Mutating a minibinder against a haloacid dehalogenase

The surface this binder covers lies on a type II haloacid dehalogenase from a Gemmatimonadota bacterium. It takes in a helix bearing glutamate, alanine and arginine, the prolines just before that helix, and a nearby loop rich in glycine and arginine.

Target sequence: MSGPLAPDPEAADFSEVELLSFDCYGTLIDWETGILEALSDLFRRHGRDRPPAEALLARYAAHESAAEHGPWVPYREVLARVGEGLAADHDLGLAPGDRDFLAESLPDWPPFADTVPSLRALAARFRLAVVSNVDEALFARTQASLGVDFDFVITAEATRSYKPDRAIFDEASRRFALARARHLHCAQSLWHDVAPARAAGWRTVWVDRRGGRSGGATPDSDARPERRVGSLAELARALGVTP

Starting binder, 76 residues: MRTAEELIEIMAENGEPDSRIEDVIELLEWLRDEQNPEDIEAFSNLGLPEEEFEEYTAEDYEKLAKEFKKALEERR

Computed backbone of the complex, before any changes:
């Protein structure tokens, strides 16, 4: 295929980019570390050995997926259902006051080591946005640890639907009001972000925090990002910025 | 049933570094002791096909864990 149907020649050229949008949990925030620490505390409080990390993360992903199916619930409720499911998997009695333990831990989920310095460097050259499967109030607490302001924060709560559903990307497009050449979406998940972002007409960079490994909670995807980077520090360098 | 070396090759083909061998050992010993069949799905996060483990007994898990420990020791 050539001529007017050829791939966008700007696939490797980011010179017109003005806005960077980011997925948060898994891209900016090391959610696996945060979740595992919250679960370690839960098991310790019940006098139980914690299951292996990969067993817990696989069950976490399954409970999260189940909680996101059906009528809309906010992410705080998704996390409550995940916590209840994990406790039930291991015959732990979860007191009513502990129902929110995952949501209460979310502000403590740490950024990746390169996140804050890279975002700071990028903020000097670009406008920044977040497009994330989260509630606005929960994200506001995470933002304190990221050390930068965002021009736009677009959440699943705003559209009452979760990625990979198109609604959040369509709302973000409306809010950004930018030509495709001026916007770049940066995310770890091929399934939740790269594929639906491309379907929405966005340019994408895959921030491959897992180093090319398959598996986890993410379904297979044939998404084709314009660039793969291994970290936000690498992304900053690819955009001509020193983190 | 595949050997630890065959499974490690599968892990490498799926992009998992040798440092994940310790995680596989931990999961195998957990399954040996807890016998929770839902937990075999975690092998996919380690680049291994979960169906490999569907018929494993506690004895099978222990034998394989010992093979993985030997393989880890040889790699230093």

All structures and binding effects here are predictions, made by scoring computer-generated interfaces rather than by measurement. Each mutant is compared with the parent sequence, meaning the best design up to that point.

1. Binder Trp30, in helix 2, rests against the target's Pro51 and Pro52. What happens with valine in place of Trp30? The mutant is predicted to bind far worse, and it has no reliable docked position. A broad aromatic ring stacks well on prolines, and valine is probably too short to cover them.

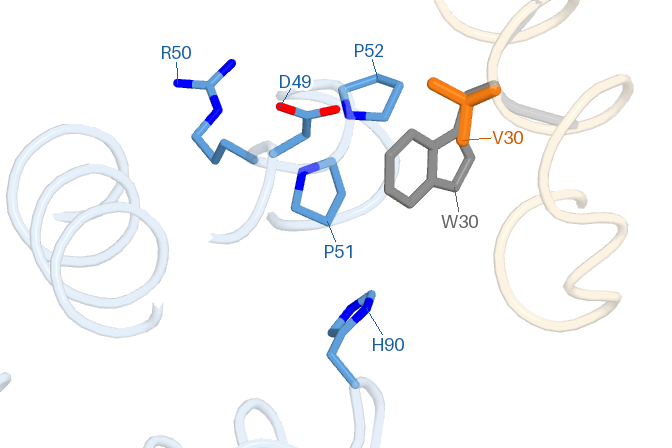
Valine in place of Trp30, laid onto the parent's pose near Pro51, Pro52 and His90, with the old side chain gray, the new one orange and target residues blue. In every panel, a dashed line is a polar contact in that particular model; the text goes by what most predictions agree on, which may be fewer bonds.

2. Glu16, in a binder loop, lies against the target's Arg213. How does tyrosine in place of Glu16 fare? It ranks worse, and its placement on the target is uncertain. A flexible, acidic side chain may suit this arginine-bearing loop better than a bulky neutral ring.

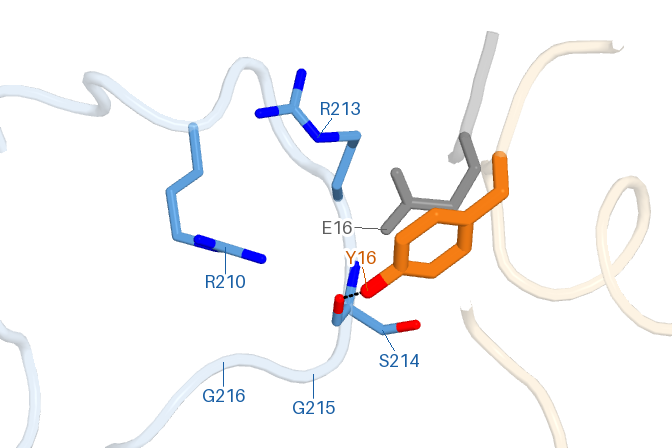
Tyrosine in place of Glu16, with target Arg210, Arg213 and Ser214.

3. The binder's next residue, Pro17, only grazes target Arg213. Does lysine in place of Pro17 matter? The predicted effect is about neutral, and the parent sequence stays. Lys17 makes no lasting contact with the target, while binder Glu38 comes near the like-charged target Asp89. The proline seems to contribute little to the interface.

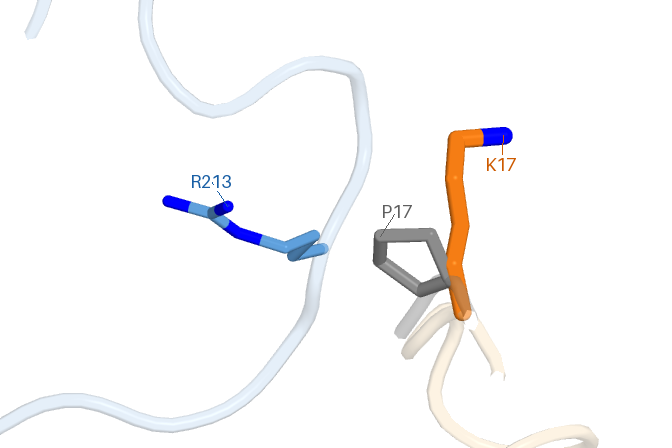
Lysine in place of Pro17, with target Arg213.

4. Asn45, in binder helix 3, sits against the target's Glu54 and hydrogen-bonds both to it and to the backbone of target Gly216. What does proline in place of Asn45 do? The mutant is far inferior by the score, with no dependable binding arrangement. Proline cannot donate hydrogen bonds, and it probably distorts the helix as well.

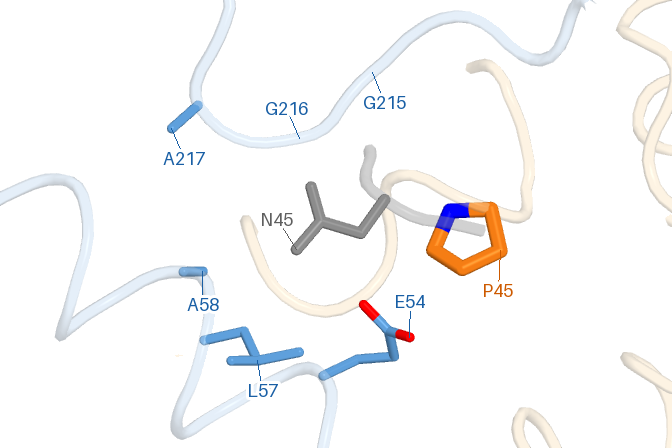
Proline in place of Asn45, laid onto the parent's pose near target Glu54, Gly215 and Gly216.

5. Also in helix 3, binder Ala42 nestles against the target's Glu54 and Ala55. What follows from aspartate in place of Ala42? The predicted effect is strongly negative, and the binder cannot be placed with confidence. The likely trouble is a negative charge forced into a snug spot beside the acidic Glu54.

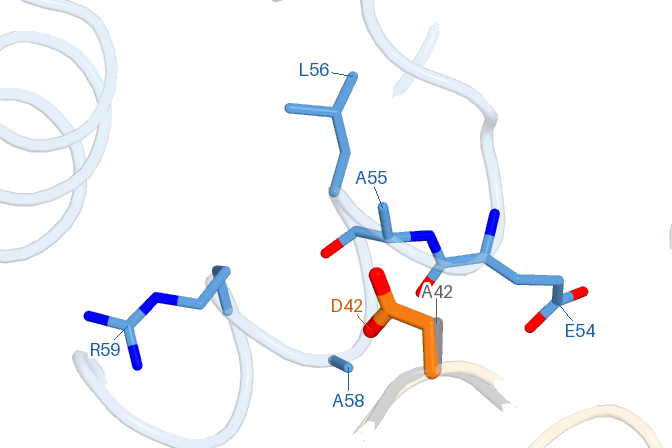
Aspartate in place of Ala42, laid onto the parent's pose near target Glu54, Ala55 and Ala58.

6. Leu27, in binder helix 2, makes only glancing contact with the target's Pro52 and Ala55. How does tryptophan in place of Leu27 compare? It ranks far worse and yields no trustworthy complex. So light a contact does not explain the loss, but leucine may help the binder's own helices fit together in a way the larger ring cannot.

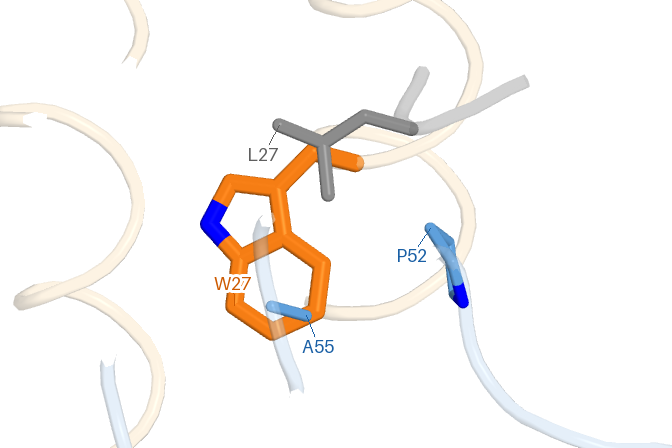
Tryptophan in place of Leu27, with target Pro52 and Ala55.

7. Binder Ala42 still lies against target Glu54 and Ala55 in the parent sequence. What about tyrosine in place of Ala42? This mutant is predicted to bind worse, and its docking is unresolved. With both an acid and a neutral ring disfavored, the position probably has little room for anything beyond alanine.

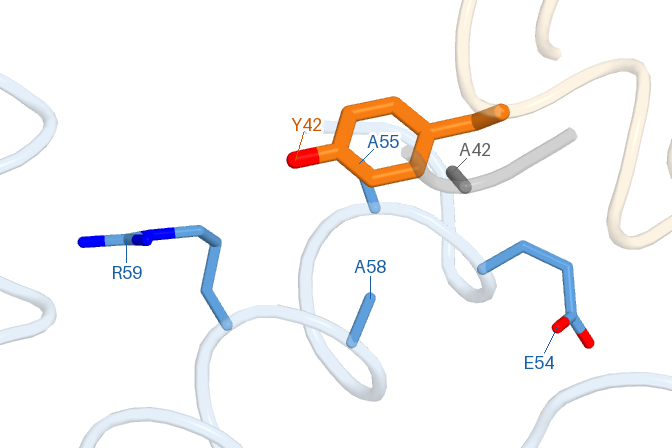
Tyrosine in place of Ala42, with target Glu54, Ala55, Ala58 and Arg59.

8. Binder Asn45 hydrogen-bonds to target Glu54 and the Gly216 backbone. What is the effect of arginine in place of Asn45? The mutant ranks far better and becomes the parent sequence. Arg45 forms salt bridges with the target's Glu32 and Glu54, lies along Glu54, Leu57 and Ala58, and hydrogen-bonds to the Gly215 backbone. Elsewhere, binder Asn14 gains a backbone hydrogen bond to target Ser214, and binder Glu38 nears target Asp89. Arginine's long stem and positive tip appear to match this partly nonpolar, partly acidic site, outweighing repulsion from the target's nearby Arg210.

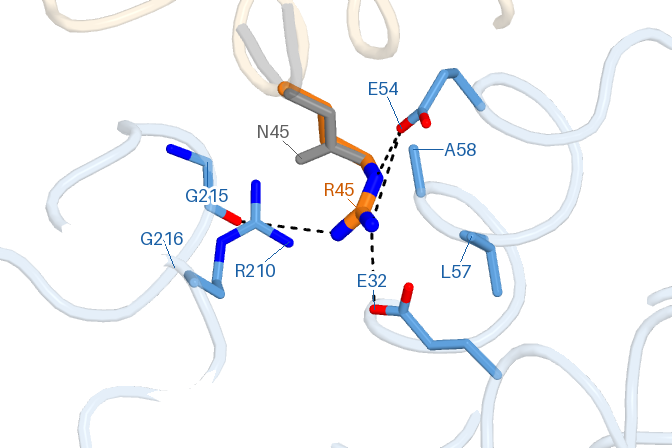
Arginine in place of Asn45, with target Glu32, Glu54, Leu57, Ala58, Arg210 and Gly215.

9. Glu62, in binder helix 5, has no sustained contact with the target. Does aspartate in place of Glu62 make a difference? The mutant is about equal by the score and is not kept. Asp62 also stays clear of the target, and shortening a remote side chain while retaining its charge would be expected to do little.

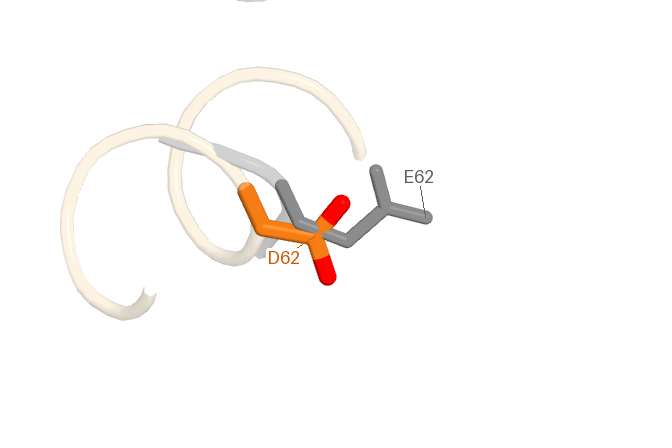
Aspartate in place of Glu62, with no target residue close enough to be drawn.

10. The backbone of Asn14, in binder helix 1, hydrogen-bonds to that of target Ser214. How does tryptophan in place of Asn14 perform? It ranks about the same, so the parent sequence is retained. Trp14 settles against target Pro219. Binder Arg20 gives up its salt bridge with target Glu54, moves away from Arg210 and leans on Arg213, which loses binder Glu16 but pairs with binder Asp23. Binder Glu38 also meets target Arg59. These gains and losses seem to cancel.

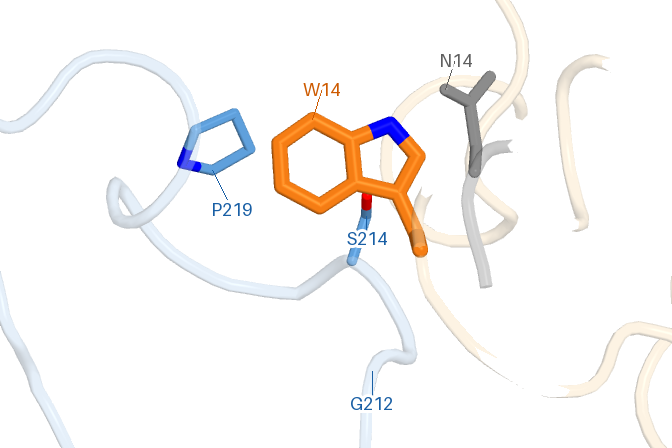
Tryptophan in place of Asn14, with target Gly212, Ser214 and Pro219.

11. Glu26, in binder helix 2, lies against the target's Pro52. What comes of isoleucine in place of Glu26? The mutant is predicted to bind much worse, without a credible docked arrangement. The contacts offer no clear cause, though a branched, nonpolar side chain may fit poorly where glutamate can touch the proline and still reach water.

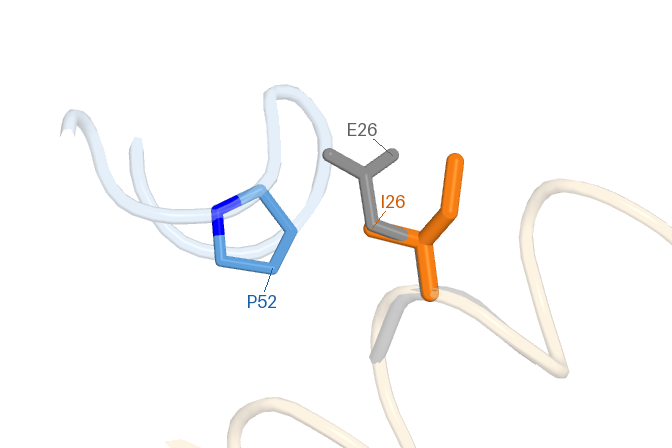
Isoleucine in place of Glu26, laid onto the parent's pose near target Pro52.

12. Binder Leu27 just brushes target Pro52 and Ala55. How does arginine in place of Leu27 turn out? It is far inferior by the score, and no clear docking emerges. Together with the tryptophan result, this suggests a space suited to a medium-sized nonpolar residue, perhaps for the sake of the binder's own fold.

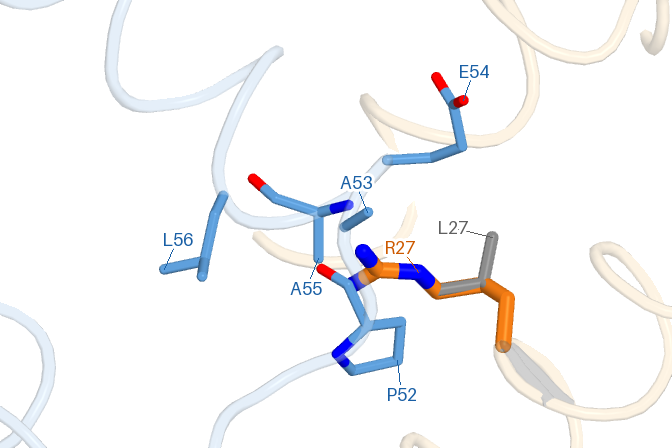
Arginine in place of Leu27, laid onto the parent's pose near target Pro52, Glu54 and Ala55.

13. Leu46, in binder helix 3, presses against the target's Glu54. What does lysine in place of Leu46 bring? The predicted effect is large and negative, and the binder's position becomes doubtful. Although lysine could in principle pair with the glutamate, this spot probably depends on leucine's nonpolar bulk more than on charge.

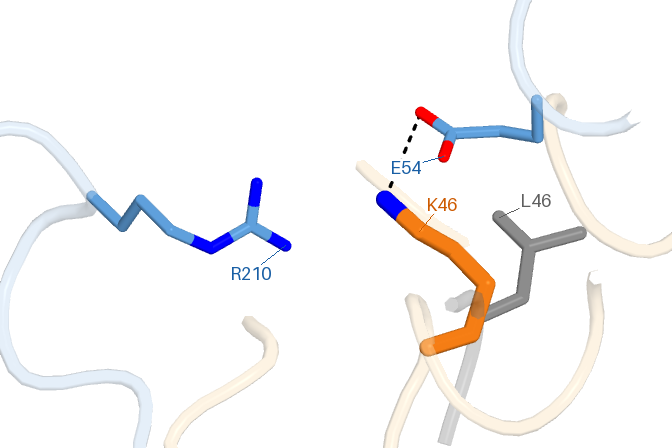
Lysine in place of Leu46, with target Glu54 and Arg210.

14. Binder Arg45 bridges the target's Glu32 and Glu54 while sitting close to Arg210. What happens with glutamate in place of Arg45? The mutant ranks far worse. Glu45 forms a salt bridge with Arg210 and still touches Glu54, but the bridges to the glutamates are gone, along with the contacts to Leu57, Ala58 and Gly215. Binder Glu41 also leaves target Ala58. The acidic residues evidently count for more here than Arg210 does.

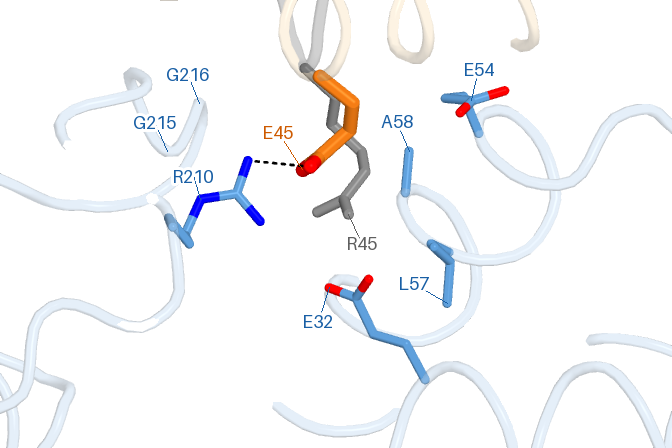
Glutamate in place of Arg45, with target Glu32, Glu54, Leu57, Ala58 and Arg210.

15. Glu41, in binder helix 3, rests on the target's Ala58 and forms a salt bridge with its Arg59. How does alanine in place of Glu41 fare? The mutant is predicted to bind better and takes over as the parent sequence. Ala41 scarcely reaches Ala58, but binder Asp39 now pairs with Arg59. The salt bridge is thus replaced, and alanine may also steady the helix and relieve crowding among the binder's acidic residues.

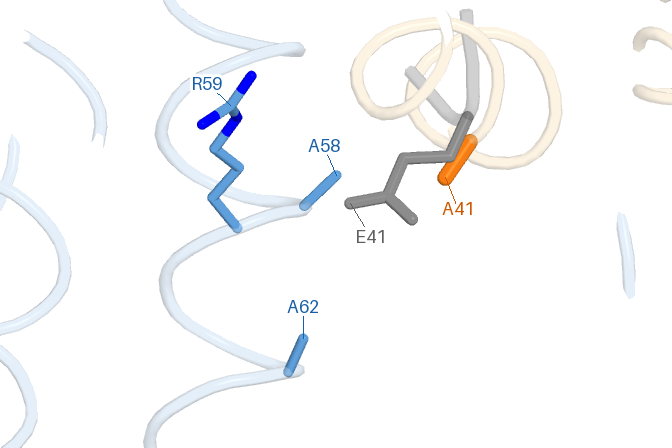
Alanine in place of Glu41, with target Ala58, Arg59 and Ala62.

16. In the new parent sequence, binder Arg45 still pairs with target Glu32 and Glu54 and lies along Leu57 and Ala58. What is the result of proline in place of Arg45? The predicted effect is strongly negative. Pro45 touches only Glu54, and binder Asp23 shifts away from that same acid. Proline lacks arginine's reach and charge, and since it also ranked below asparagine, lost hydrogen bonding or helix strain probably adds to the cost.

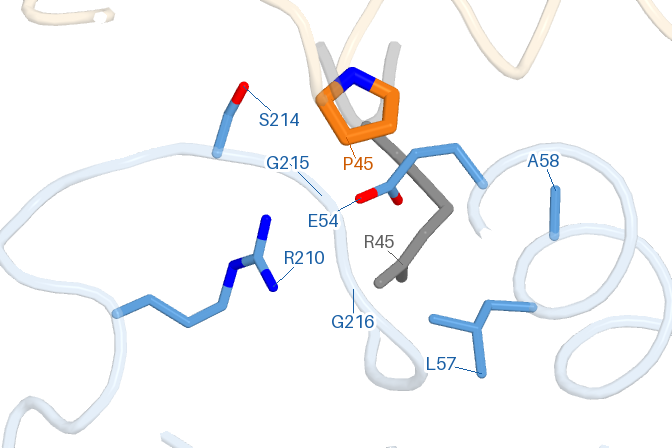
Proline in place of Arg45, with target Glu54, Leu57, Ala58 and Arg210.

17. Gly47, in the binder loop after helix 3, makes no consistent contact with the target. Does methionine in place of Gly47 change anything? It ranks much worse, and no convincing complex is predicted. Contacts do not account for this. Glycine can adopt backbone angles that are difficult for other residues, and the turn may need that freedom.

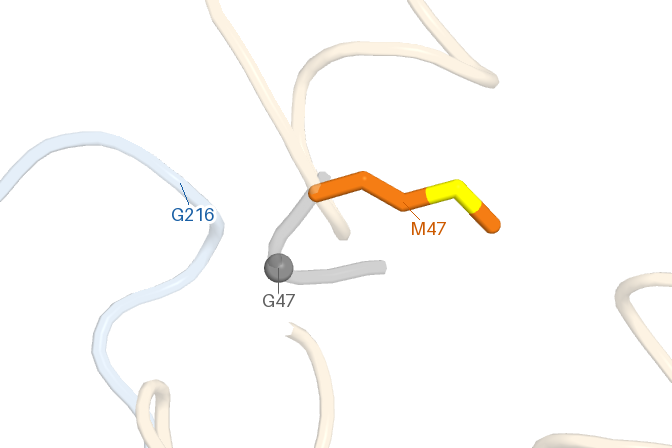
Methionine in place of Gly47, laid onto the parent's pose near target Gly216.

18. Arg20, in binder helix 2, forms a salt bridge with the target's Glu54 but lies near its like-charged Arg210 and Arg213. How does methionine in place of Arg20 compare? It is predicted to bind about as well, and the parent sequence stands. Met20 rests against Arg213, as does binder Pro17. Less repulsion and the added packing plausibly offset the lost salt bridge.

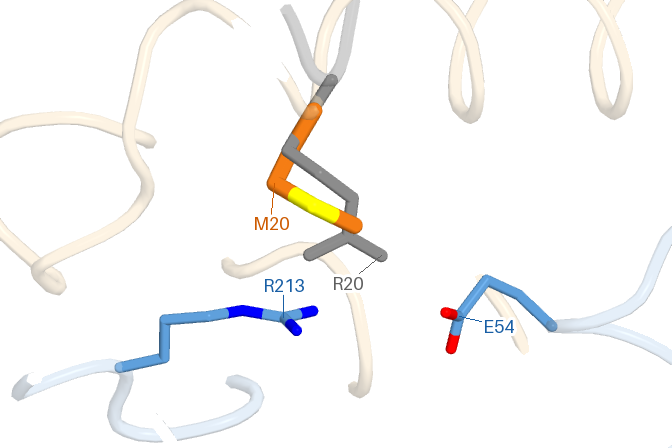
Methionine in place of Arg20, with target Glu54 and Arg213.

The best design overall carries arginine in place of Asn45 and alanine in place of Glu41. It ranks far better than the starting binder, and its interface is predicted with confidence.

Final sequence: MRTAEELIEIMAENGEPDSRIEDVIELLEWLRDEQNPEDIAAFSRLGLPEEEFEEYTAEDYEKLAKEFKKALEERR

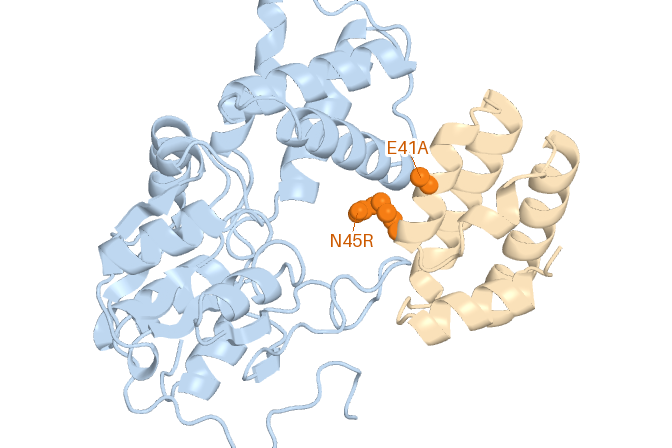
The whole final complex, with the target pale blue, the binder pale orange and the side chains that differ from the start shown as orange spheres.

Against this target, the predictions favor an interface built around its Glu54. Binder position 45 does best with arginine, long enough to lie along target Leu57 and Ala58 and positively charged to pair with Glu32 and Glu54. Beside it, a small alanine at 42 and a nonpolar leucine at 46 are preferred. Alanine is also favored at 41, with binder Glu38 and Asp39 supplying the salt bridges to target Arg59 in the final model.

The target's Pro51 and Pro52 call for a broad ring, provided by binder Trp30, which also reaches target His90 in that model. Binder Glu26 and Glu16 are worth keeping against target Pro52 and Arg213, as are binder Leu27 and Gly47 despite their slight or absent contacts. Binder positions 14, 17, 20 and 62 each tolerate the one substitution tried.

The predictions argue against proline or an acid at binder position 45, an acid or a large ring at 42, lysine at 46, a small side chain at 30, isoleucine at 26, tyrosine at 16, extra bulk or positive charge at 27, and giving up the glycine at 47.